A leucine on a short helix sits in the middle of the surface we are looking at today, with a second helix beside it offering a valine, a proline and another leucine. Loops and polar side chains border this greasy patch. The target is a CASTOR ACT domain-containing protein from Mortierellaceae, possibly just one domain of it, and the binder is a nanobody of 117 residues.

Here is the target: MALKLNLELDSHPYTIHRLPPTTPASVYLPLLDNQAWYSITKTAEEISLVISHDYPASSNLLPNDEHKVSPSWKCFKVAGPLDFSLVGIMANLSGALAEEKISVFVVSTYDTDYILVKEDKALEAKRVFESIGHSVAVL

And here is the starting nanobody: QVQLVESGGGLVQAGDSLRLSCAASGRTDSIWAMGWFRQAPGKERERVASIYPEDGYTDYADSVKGRFTISRDNAKRTLYLQMNTLKPEDTAVYYCAAFASGNKEYWGQGTQVTVSS

Predicted structure:
């Protein structure tokens, strides 16, 4: 039996920000207030921050120094909690998009996986997922 | 509610200095960032400088670094922009803005700065 997932496409656009790892939390944490979805990853080399594109004042408040911006991403969520023992979900989804040369930004959480694609590829990505048996609800 | 009132704009010559002030009143205890923005005729509004009161962190647009300084007087609840070595390209309406919890934004009415050559 082929893997069949229920995906949800968030119609809100997101922006991916790269900040210096030394950026004080006081600069970006208040921007996250009332965000329905965001992601922050901090390493020794960067802070990677994904927040709503519809928050333009927030984009203007982030420091200029070593700040890189990739706007206009759309987010697919895999519905329902995923058991840690499940394998191959991301390989299935990202592999199908890779065959169509659609670039991805992936976020995994305790409960599930999220795949972001460029906005101008979002409808194509939806069709790719449907073509391999998944359902996609547009929110 | 937060009210912001700018002052200190005017007509000056290239090379001159000006100091803008922004008096804040109302419920300011949830403000986590403040800044100066400007809009020249026919252009989009741009950020000039920002300050984050909790730790005093500041940031500047590249076009004003080394010439402008943002600062805040907590006791007077006043934000400042010291503008040195003014250029005709700095001509714009300058706005004070404050950003508060709950994604609230407050803006002043603006003050005109005109720099003649």
């Amino acid at each position: 039996m082929a893997l069949k997932l229920n995906l949800e496409l968030d119609s809100h656009p997101y922006t991916i920000h790269r900040l210096p790892p030394t950026t004080p939390a006081s600069v970006y944490l208040p921007l996250l207030d009332n965000q329905a979805w965001y992601s922050i990853t901090k390493t020794a080399e960067e802070i990677s921050l994904v927040i709503s594109h519809d928050y333009p004042a927030s984009s203007n408040l982030l420091p200029n120094d070593e700040h890189k911006v990739s706007p206009s991403w759309k987010c697919f969520k895999v519905a329902g909690p995923l058991d840690f023992s499940l394998v191959g979900i991301m390989a299935n989804l990202s592999g199908a998009l890779a065959e169509e040369k659609i670039s991805v930004f992936v976020v995994s959480t305790y409960d599930t996986d999220y795949i972001l694609v460029k906005e101008d590829k979002a409808l194509e990505a939806k069709r790719v997922f449907e073509s391999i048996g998944h359902s996609v609800a547009v929110l | 509610q937060v009210q912001l009132v700018e002052s200190g704009g005017g007509l000056v010559q290239a090379g001159d200095s000006l100091r803008l002030s922004c008096a804040a009143s109302g419920r300011t205890d949830s403000i986590w960032a403040m800044g100066w923005f400007r809009q020249a005729p026919g252009k989009e509004r741009e950020r000039v400088a920002s300050i984050y009161p909790e730790d005093g962190y500041t940031d500047y647009a590249d076009s004003v670094k080394g010439r402008f300084t943002i600062s805040r007087d907590n006791a007077k609840r006043t934000l400042y922009l010291q503008m040195n070595t003014l250029k005709p390209e700095d001509t714009a309406v300058y706005y004070c803005a404050a950003f508060a919890s709950g994604n609230k934004e407050y803006w002043g009415q603006g003050t005109q700065v005109t720099v003649s050559s």

Every structure and every verdict on binding comes from computation, with no experiment behind it. Residues are numbered straight along each chain, without an antibody numbering scheme. In each round a script mutates the best design so far, which we call the parent sequence.

We begin with Tyr57Trp in the binder's CDR2, where the tyrosine rests against Pro24 and Val27 of the target. The variant's predicted affinity is far lower than that of the parent sequence. It has no convincing docked arrangement, so there are no new contacts to inspect. Perhaps the larger ring cannot fit where tyrosine lies.

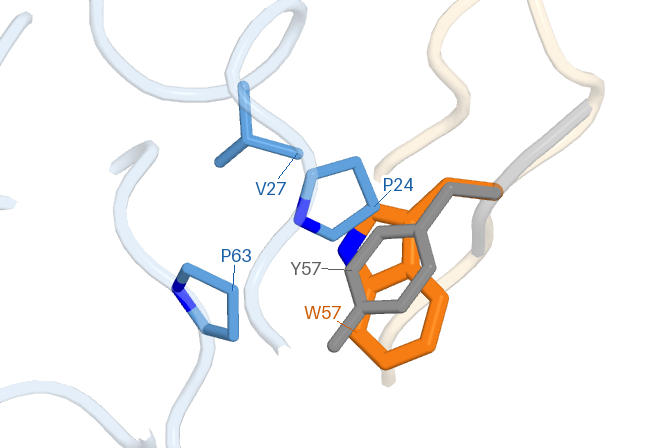
Tyr57Trp overlaid on the parent's pose near target Pro24, Val27 and Pro63, with the old side chain gray, the new one orange and target residues blue. Dashes in these pictures mark polar contacts in a single prediction; the description keeps to bonds found in a majority of the models.

Round two tries Phe99Trp in CDR3. The phenylalanine lies on the target's Ala57 and Leu61, the leucine we opened with. Against the parent sequence, the variant roughly ties on predicted affinity. Tryptophan keeps Leu61 but gives up Ala57, so the extra bulk seems to buy nothing, and we keep phenylalanine.

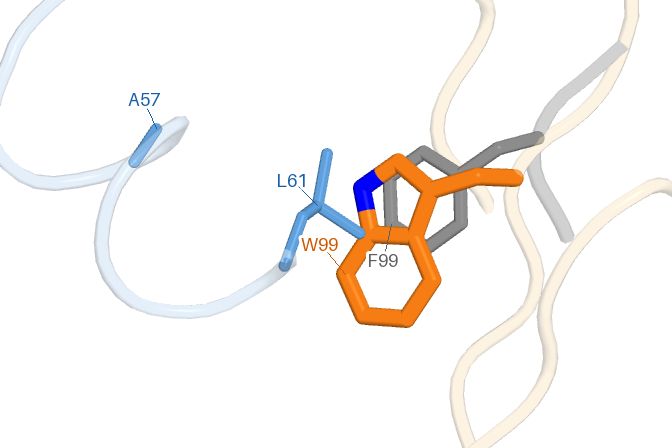
Phe99Trp beside target Ala57 and Leu61.

Next come two CDR2 mutations, Tyr52Leu and Asp55Glu. Tyr52 touches the target's Val27 and hydrogen-bonds to its Leu61 backbone, while Asp55 hydrogen-bonds to its Ser26. With both in place, the binder is predicted to underperform the parent sequence badly, and its placement becomes uncertain. Leucine lacks the hydroxyl and glutamate may overreach the serine, but we cannot separate their effects.

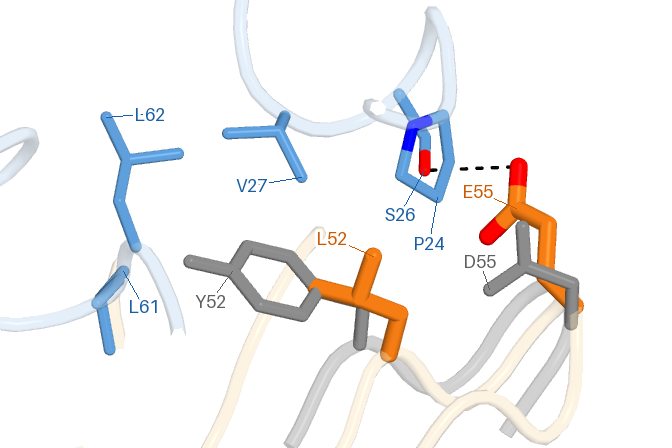
Tyr52Leu and Asp55Glu with target Pro24, Ser26, Val27, Leu61 and Leu62.

Round four pairs Tyr52Phe with Tyr57Asp, changing both tyrosines that cover the target's Val27. With this pair, predicted binding weakens sharply, and no reliable pose emerges. Phenylalanine removes only a hydroxyl, whereas aspartate trades a ring for a charge beside nonpolar residues. The second looks harsher, though that is only an inference.

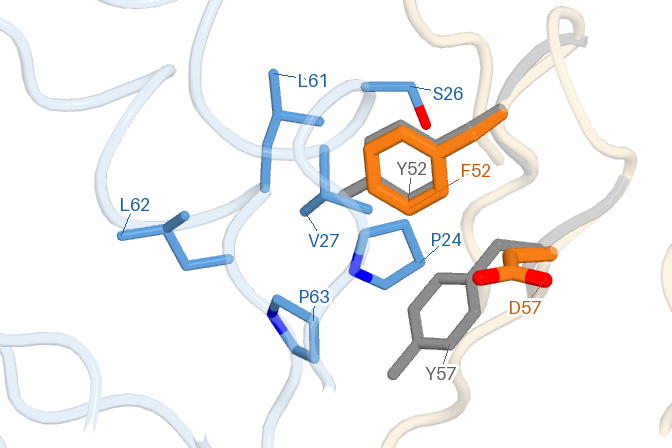
Tyr52Phe and Tyr57Asp overlaid on the parent's pose, among target Pro24, Ser26, Val27, Leu61, Leu62 and Pro63.

Now take Asp55Gly alone, removing the side chain that hydrogen-bonds to the target's Ser26. Computed affinity comes out far below the parent's, with no trustworthy binding geometry. Glycine cannot supply that side-chain bond and also makes loops more flexible. Either could matter.

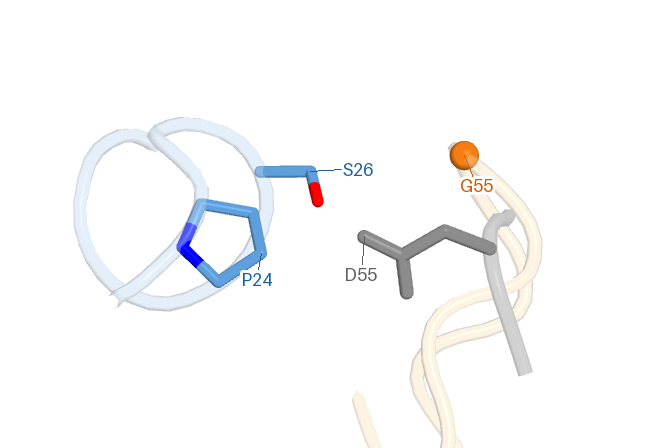
Asp55Gly near target Pro24 and Ser26.

Round six puts a long, nonpolar side chain opposite the same serine, with Asp55Met. Against the parent sequence, this variant loses heavily on predicted affinity and cannot be docked with confidence. Taken with glycine, that suggests simply filling the space is not enough, and that the short carboxylate itself is useful.

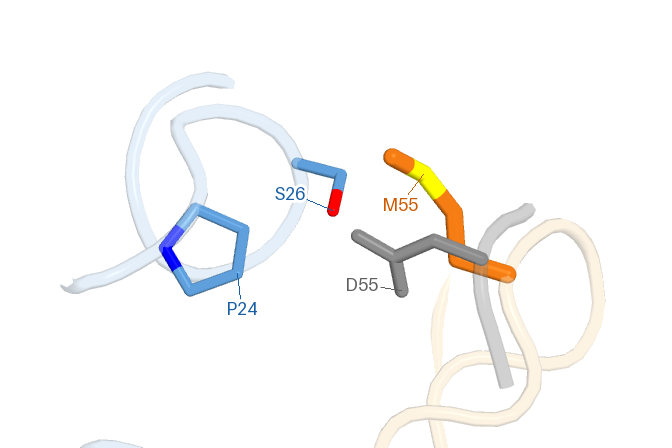
Asp55Met overlaid on the parent's pose near target Pro24 and Ser26.

Round seven combines Tyr57Val with Ser101Arg in CDR3. The tyrosine covers the target's Pro24 and Val27, and the serine only grazes its Asp33. With these in place, the binder is expected to fall far short of the parent sequence, and the pose is unresolved. Valine may be too small to replace the ring, but this pair alone cannot tell us which mutation is responsible.

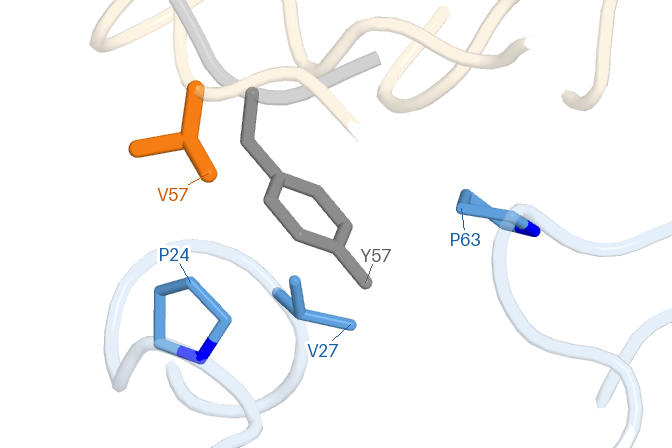
Tyr57Val with target Pro24, Val27 and Pro63.

We turn to Tyr52Gln with Asp59Tyr. Tyr52 reaches the target's Val27 and Leu61, while Asp59, also in CDR2, touches its Pro63 and hydrogen-bonds to its Asn64 backbone. With these mutations, modelled binding weakens greatly, and no dependable complex appears. Losing a ring at one position or adding one at the other could each disturb the fit.

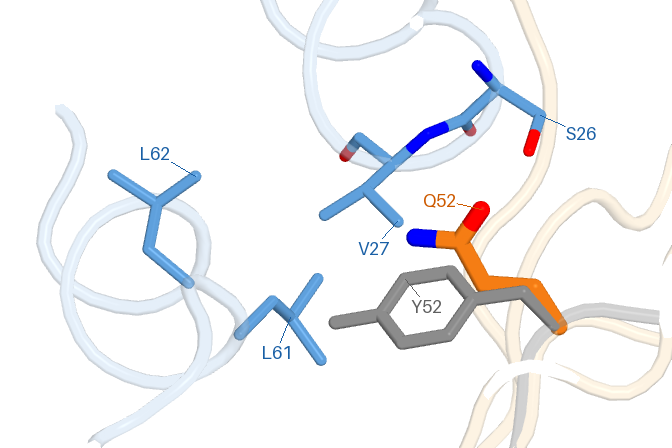
Tyr52Gln overlaid on the parent's pose, with target Ser26, Val27, Leu61 and Leu62.

Round nine moves to CDR1 with Trp32Ile. The tryptophan spans the target's two helices, touching Pro30, Leu31 and Leu61. The variant's predicted affinity is much lower than the parent's, and where it sits is unclear. Isoleucine is hydrophobic too, so we might infer that this spot needs the breadth of a flat ring.

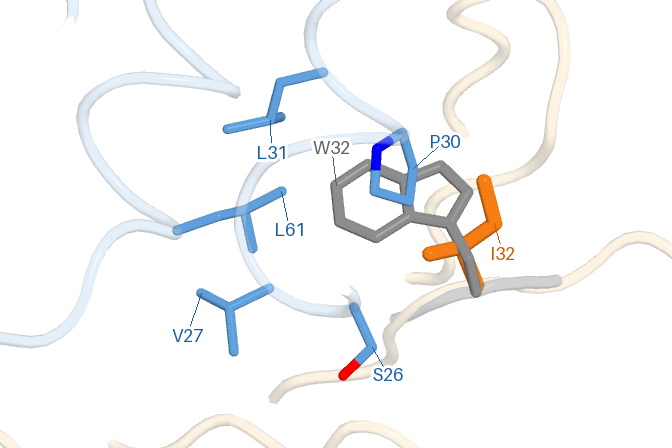
Trp32Ile overlaid on the parent's pose, facing target Ser26, Val27, Pro30, Leu31 and Leu61.

Round ten joins Tyr57Trp to Phe99His, altering the ring on the target's Pro24 and Val27 and the ring on its Ala57 and Leu61. Against the parent sequence, the pair loses by a wide margin in predicted affinity, again without a credible pose. Tyr57Trp did that by itself, so we learn little about histidine.

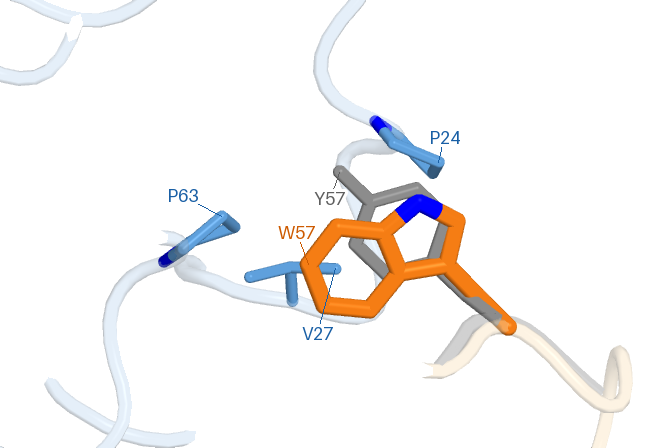
Tyr57Trp overlaid on the parent's pose beside target Pro24, Val27 and Pro63.

Round eleven tries Trp32Phe, at the position that covers the target's Pro30, Leu31 and Leu61. With phenylalanine in place, the binder is predicted to outperform the parent sequence, and this variant becomes the new parent.

The smaller ring keeps the same partners while the interface shifts around it. The binder's Tyr52 now touches Ser26, its Asn103 touches Pro56, and its Glu105 hydrogen-bonds to Asn60. Meanwhile, hydrogen bonds from binder Tyr52, Asp59 and Asn103 to target Leu61, Asn64 and Tyr55, respectively, disappear. Phenylalanine plausibly preserves the flat face that isoleucine lacks while seating more easily than tryptophan.

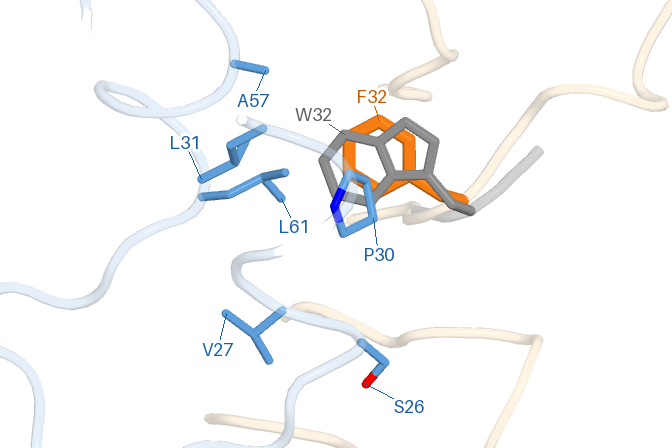
Trp32Phe among target Ser26, Val27, Pro30, Leu31, Ala57 and Leu61.

Next we have Ser101Arg with Gly102Pro in CDR3. The serine just brushes the target's Asp33, and the glycine hydrogen-bonds to that aspartate through its backbone. With this pair, predicted binding improves, and both mutations are carried forward.

Arg101 lies against the target's Pro30 and forms a salt bridge with Asp33. Pro102 cannot donate a backbone hydrogen bond, but it rests on Asp33 and may stiffen the loop. They arrive together, so they share the credit. Arginine's presence here also points suspicion at Tyr57Val in round seven, although the background differs.

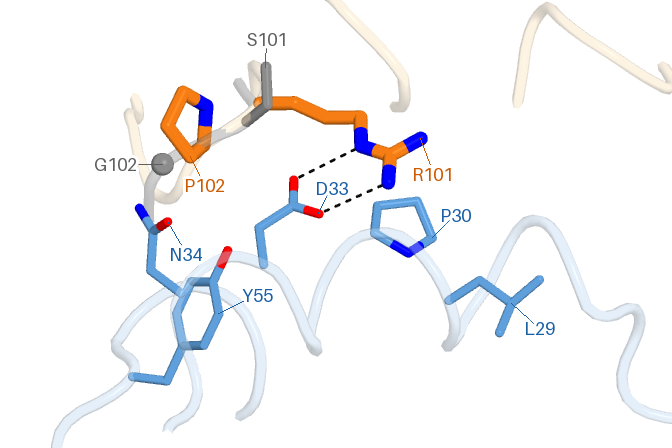
Ser101Arg and Gly102Pro with target Leu29, Pro30, Asp33, Asn34 and Tyr55.

Round thirteen brings Tyr52Ser and Asp59Met. In the current parent, Tyr52 leans on the target's Ser26 and Val27, and Asp59 hardly reaches its Pro63 and Asn64. The variant's computed affinity is lower than the parent's. Methionine finds the target's Leu62 and Pro63, and framework Arg47 gains a hydrogen bond to its Asn60 backbone, but serine scarcely reaches the tyrosine's old partners. The lost ring probably outweighs those gains.

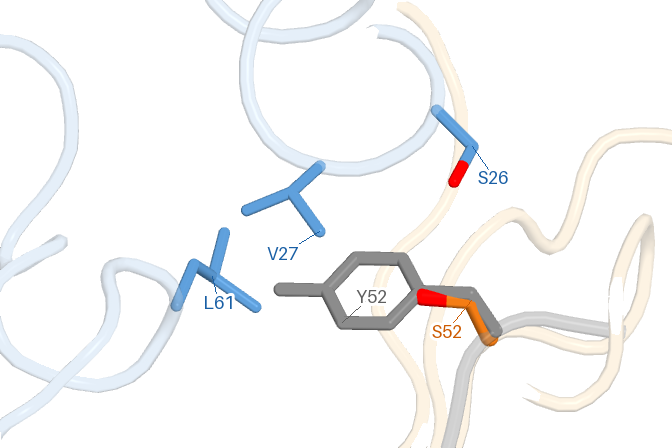
Tyr52Ser near target Ser26, Val27 and Leu61.

Now consider Tyr57Lys with Phe99Met. Tyr57 still covers the target's Pro24 and Val27, while Phe99 contacts its Ala57, Asn60 and Leu61. Against the parent sequence, the variant loses severely on predicted affinity and has no well-defined pose. Flexible chains may be poor stand-ins for these rings. Every variant lacking Tyr57 has fared this way, so we cannot judge methionine separately.

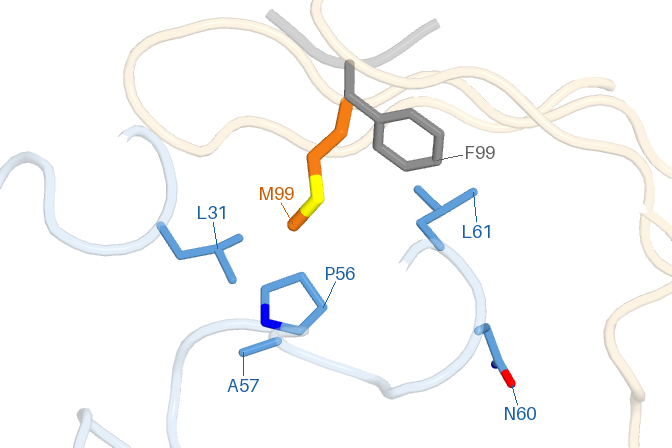
Phe99Met with target Leu31, Pro56, Ala57, Asn60 and Leu61.

Round fifteen is Ser50Phe in CDR2, where the serine makes only glancing contact with the target's Leu61. With phenylalanine in place, the binder is predicted to underperform the parent sequence. The ring does reach Leu61, and the binder's Arg47 hydrogen-bonds to that leucine's backbone. However, binder Ala33 loses Leu61 and Tyr52 loses Ser26, suggesting that the added bulk displaces its neighbours.

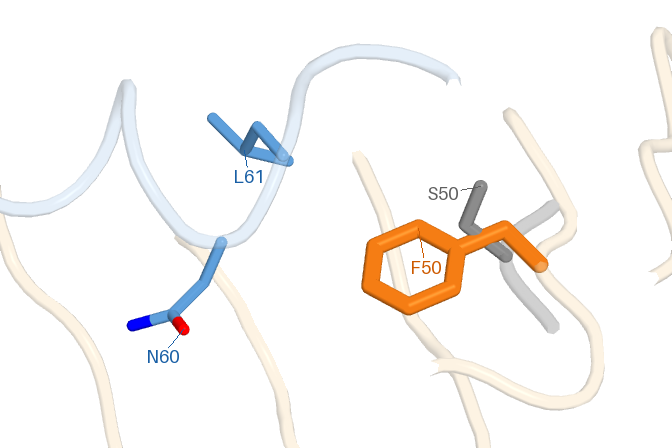
Ser50Phe beside target Asn60 and Leu61.

Round sixteen reverses a charge with Arg101Asp, replacing the residue that lies on the target's Pro30 and pairs with its Asp33. With aspartate, predicted binding weakens dramatically. The new side chain holds no lasting contact with the target. The binder's Pro102 picks up target Tyr55, while Asn103 loses a backbone hydrogen bond to it. Losing the salt bridge and placing like charges near each other is the likely explanation.

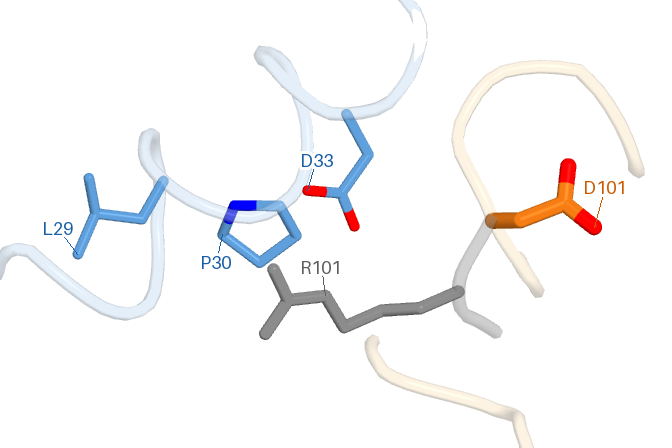
Arg101Asp with target Leu29, Pro30 and Asp33.

Next door we try Ala100Val, at a CDR3 position with no persistent target contact. The variant's predicted affinity is higher than the parent's, and it becomes the parent sequence. Valine makes no steady contact either, so local packing against the target does not explain the result. Elsewhere, the binder's Asp62 is no longer close to the target's Asp65. Relief of that repulsion, or a better-supported loop, may contribute.

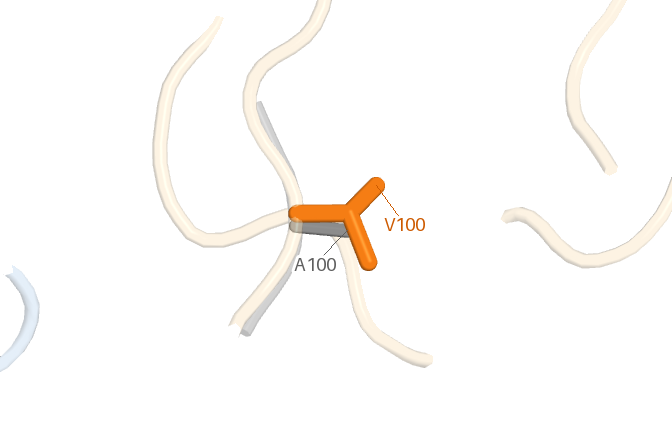
Ala100Val, with no target residue near enough to be drawn.

Round eighteen tests Arg101Val with Pro102Ser. The arginine engages the target's Pro30 and Asp33, and the proline also sits on Asp33. Against the parent sequence, this variant loses heavily on predicted affinity. Valine only skims the target's Pro30, Asp33 and Tyr55, serine has no stable partner, and binder Asp62 again approaches target Asp65. This fits a need for arginine's reach and charge, though losing proline may add to the cost.

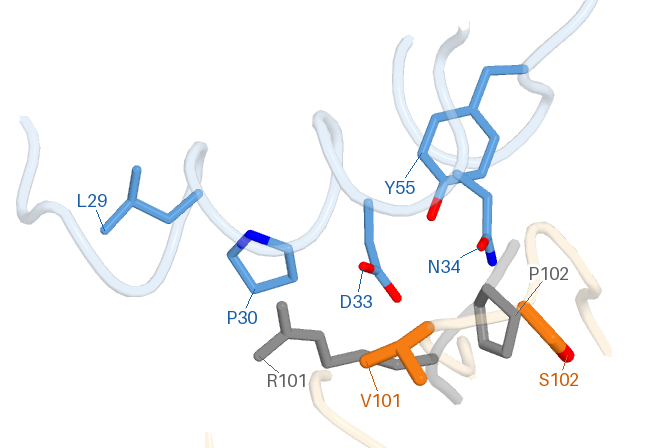
Arg101Val and Pro102Ser near target Leu29, Pro30, Asp33, Asn34 and Tyr55.

The best design, then, is the one from round seventeen, carrying Trp32Phe, Ala100Val, Ser101Arg and Gly102Pro. Its predicted binding is far better than the starting nanobody's, and its interface is modelled with confidence.

Here is its sequence: QVQLVESGGGLVQAGDSLRLSCAASGRTDSIFAMGWFRQAPGKERERVASIYPEDGYTDYADSVKGRFTISRDNAKRTLYLQMNTLKPEDTAVYYCAAFVRPNKEYWGQGTQVTVSS

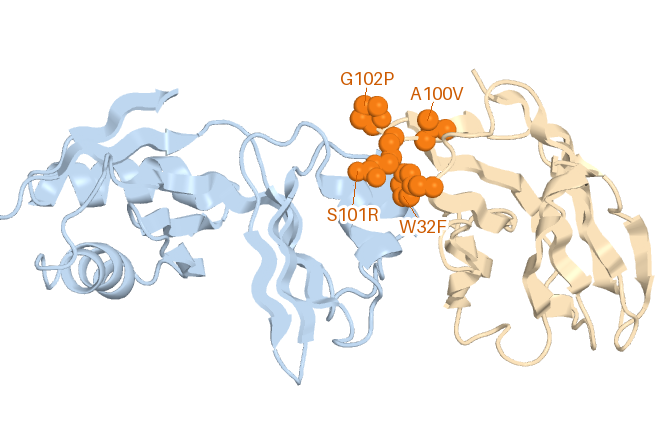
The final complex, with the target pale blue, the binder pale orange and the side chains that differ from the start as orange spheres.

So what does this target want? The predictions favor aromatic rings over its nonpolar centre. The binder's Phe32 covers Pro30, Leu31 and Leu61, and its Phe99 covers Ala57, Asn60 and Leu61, where tryptophan is tolerated without benefit. Its Tyr57 and Tyr52 share the surface around the target's Val27. Both look worth keeping, although Tyr52 was only ever changed alongside another residue.

At the edges, the predictions favor matched polar partners: binder Asp55 for the target's Ser26, and Arg101 for its Asp33, with Pro102 alongside and Val100 helping indirectly. The binder's Glu105, Phe37 and Trp107 gather around target Asn60 and its Asn103 meets Tyr55, but those positions remain untested.

The predictions argue against swapping the ring at binder position 32 for isoleucine, enlarging Tyr57, stripping the carboxylate from Asp55, crowding the target's Leu61 from position 50, or presenting an acid to its Asp33.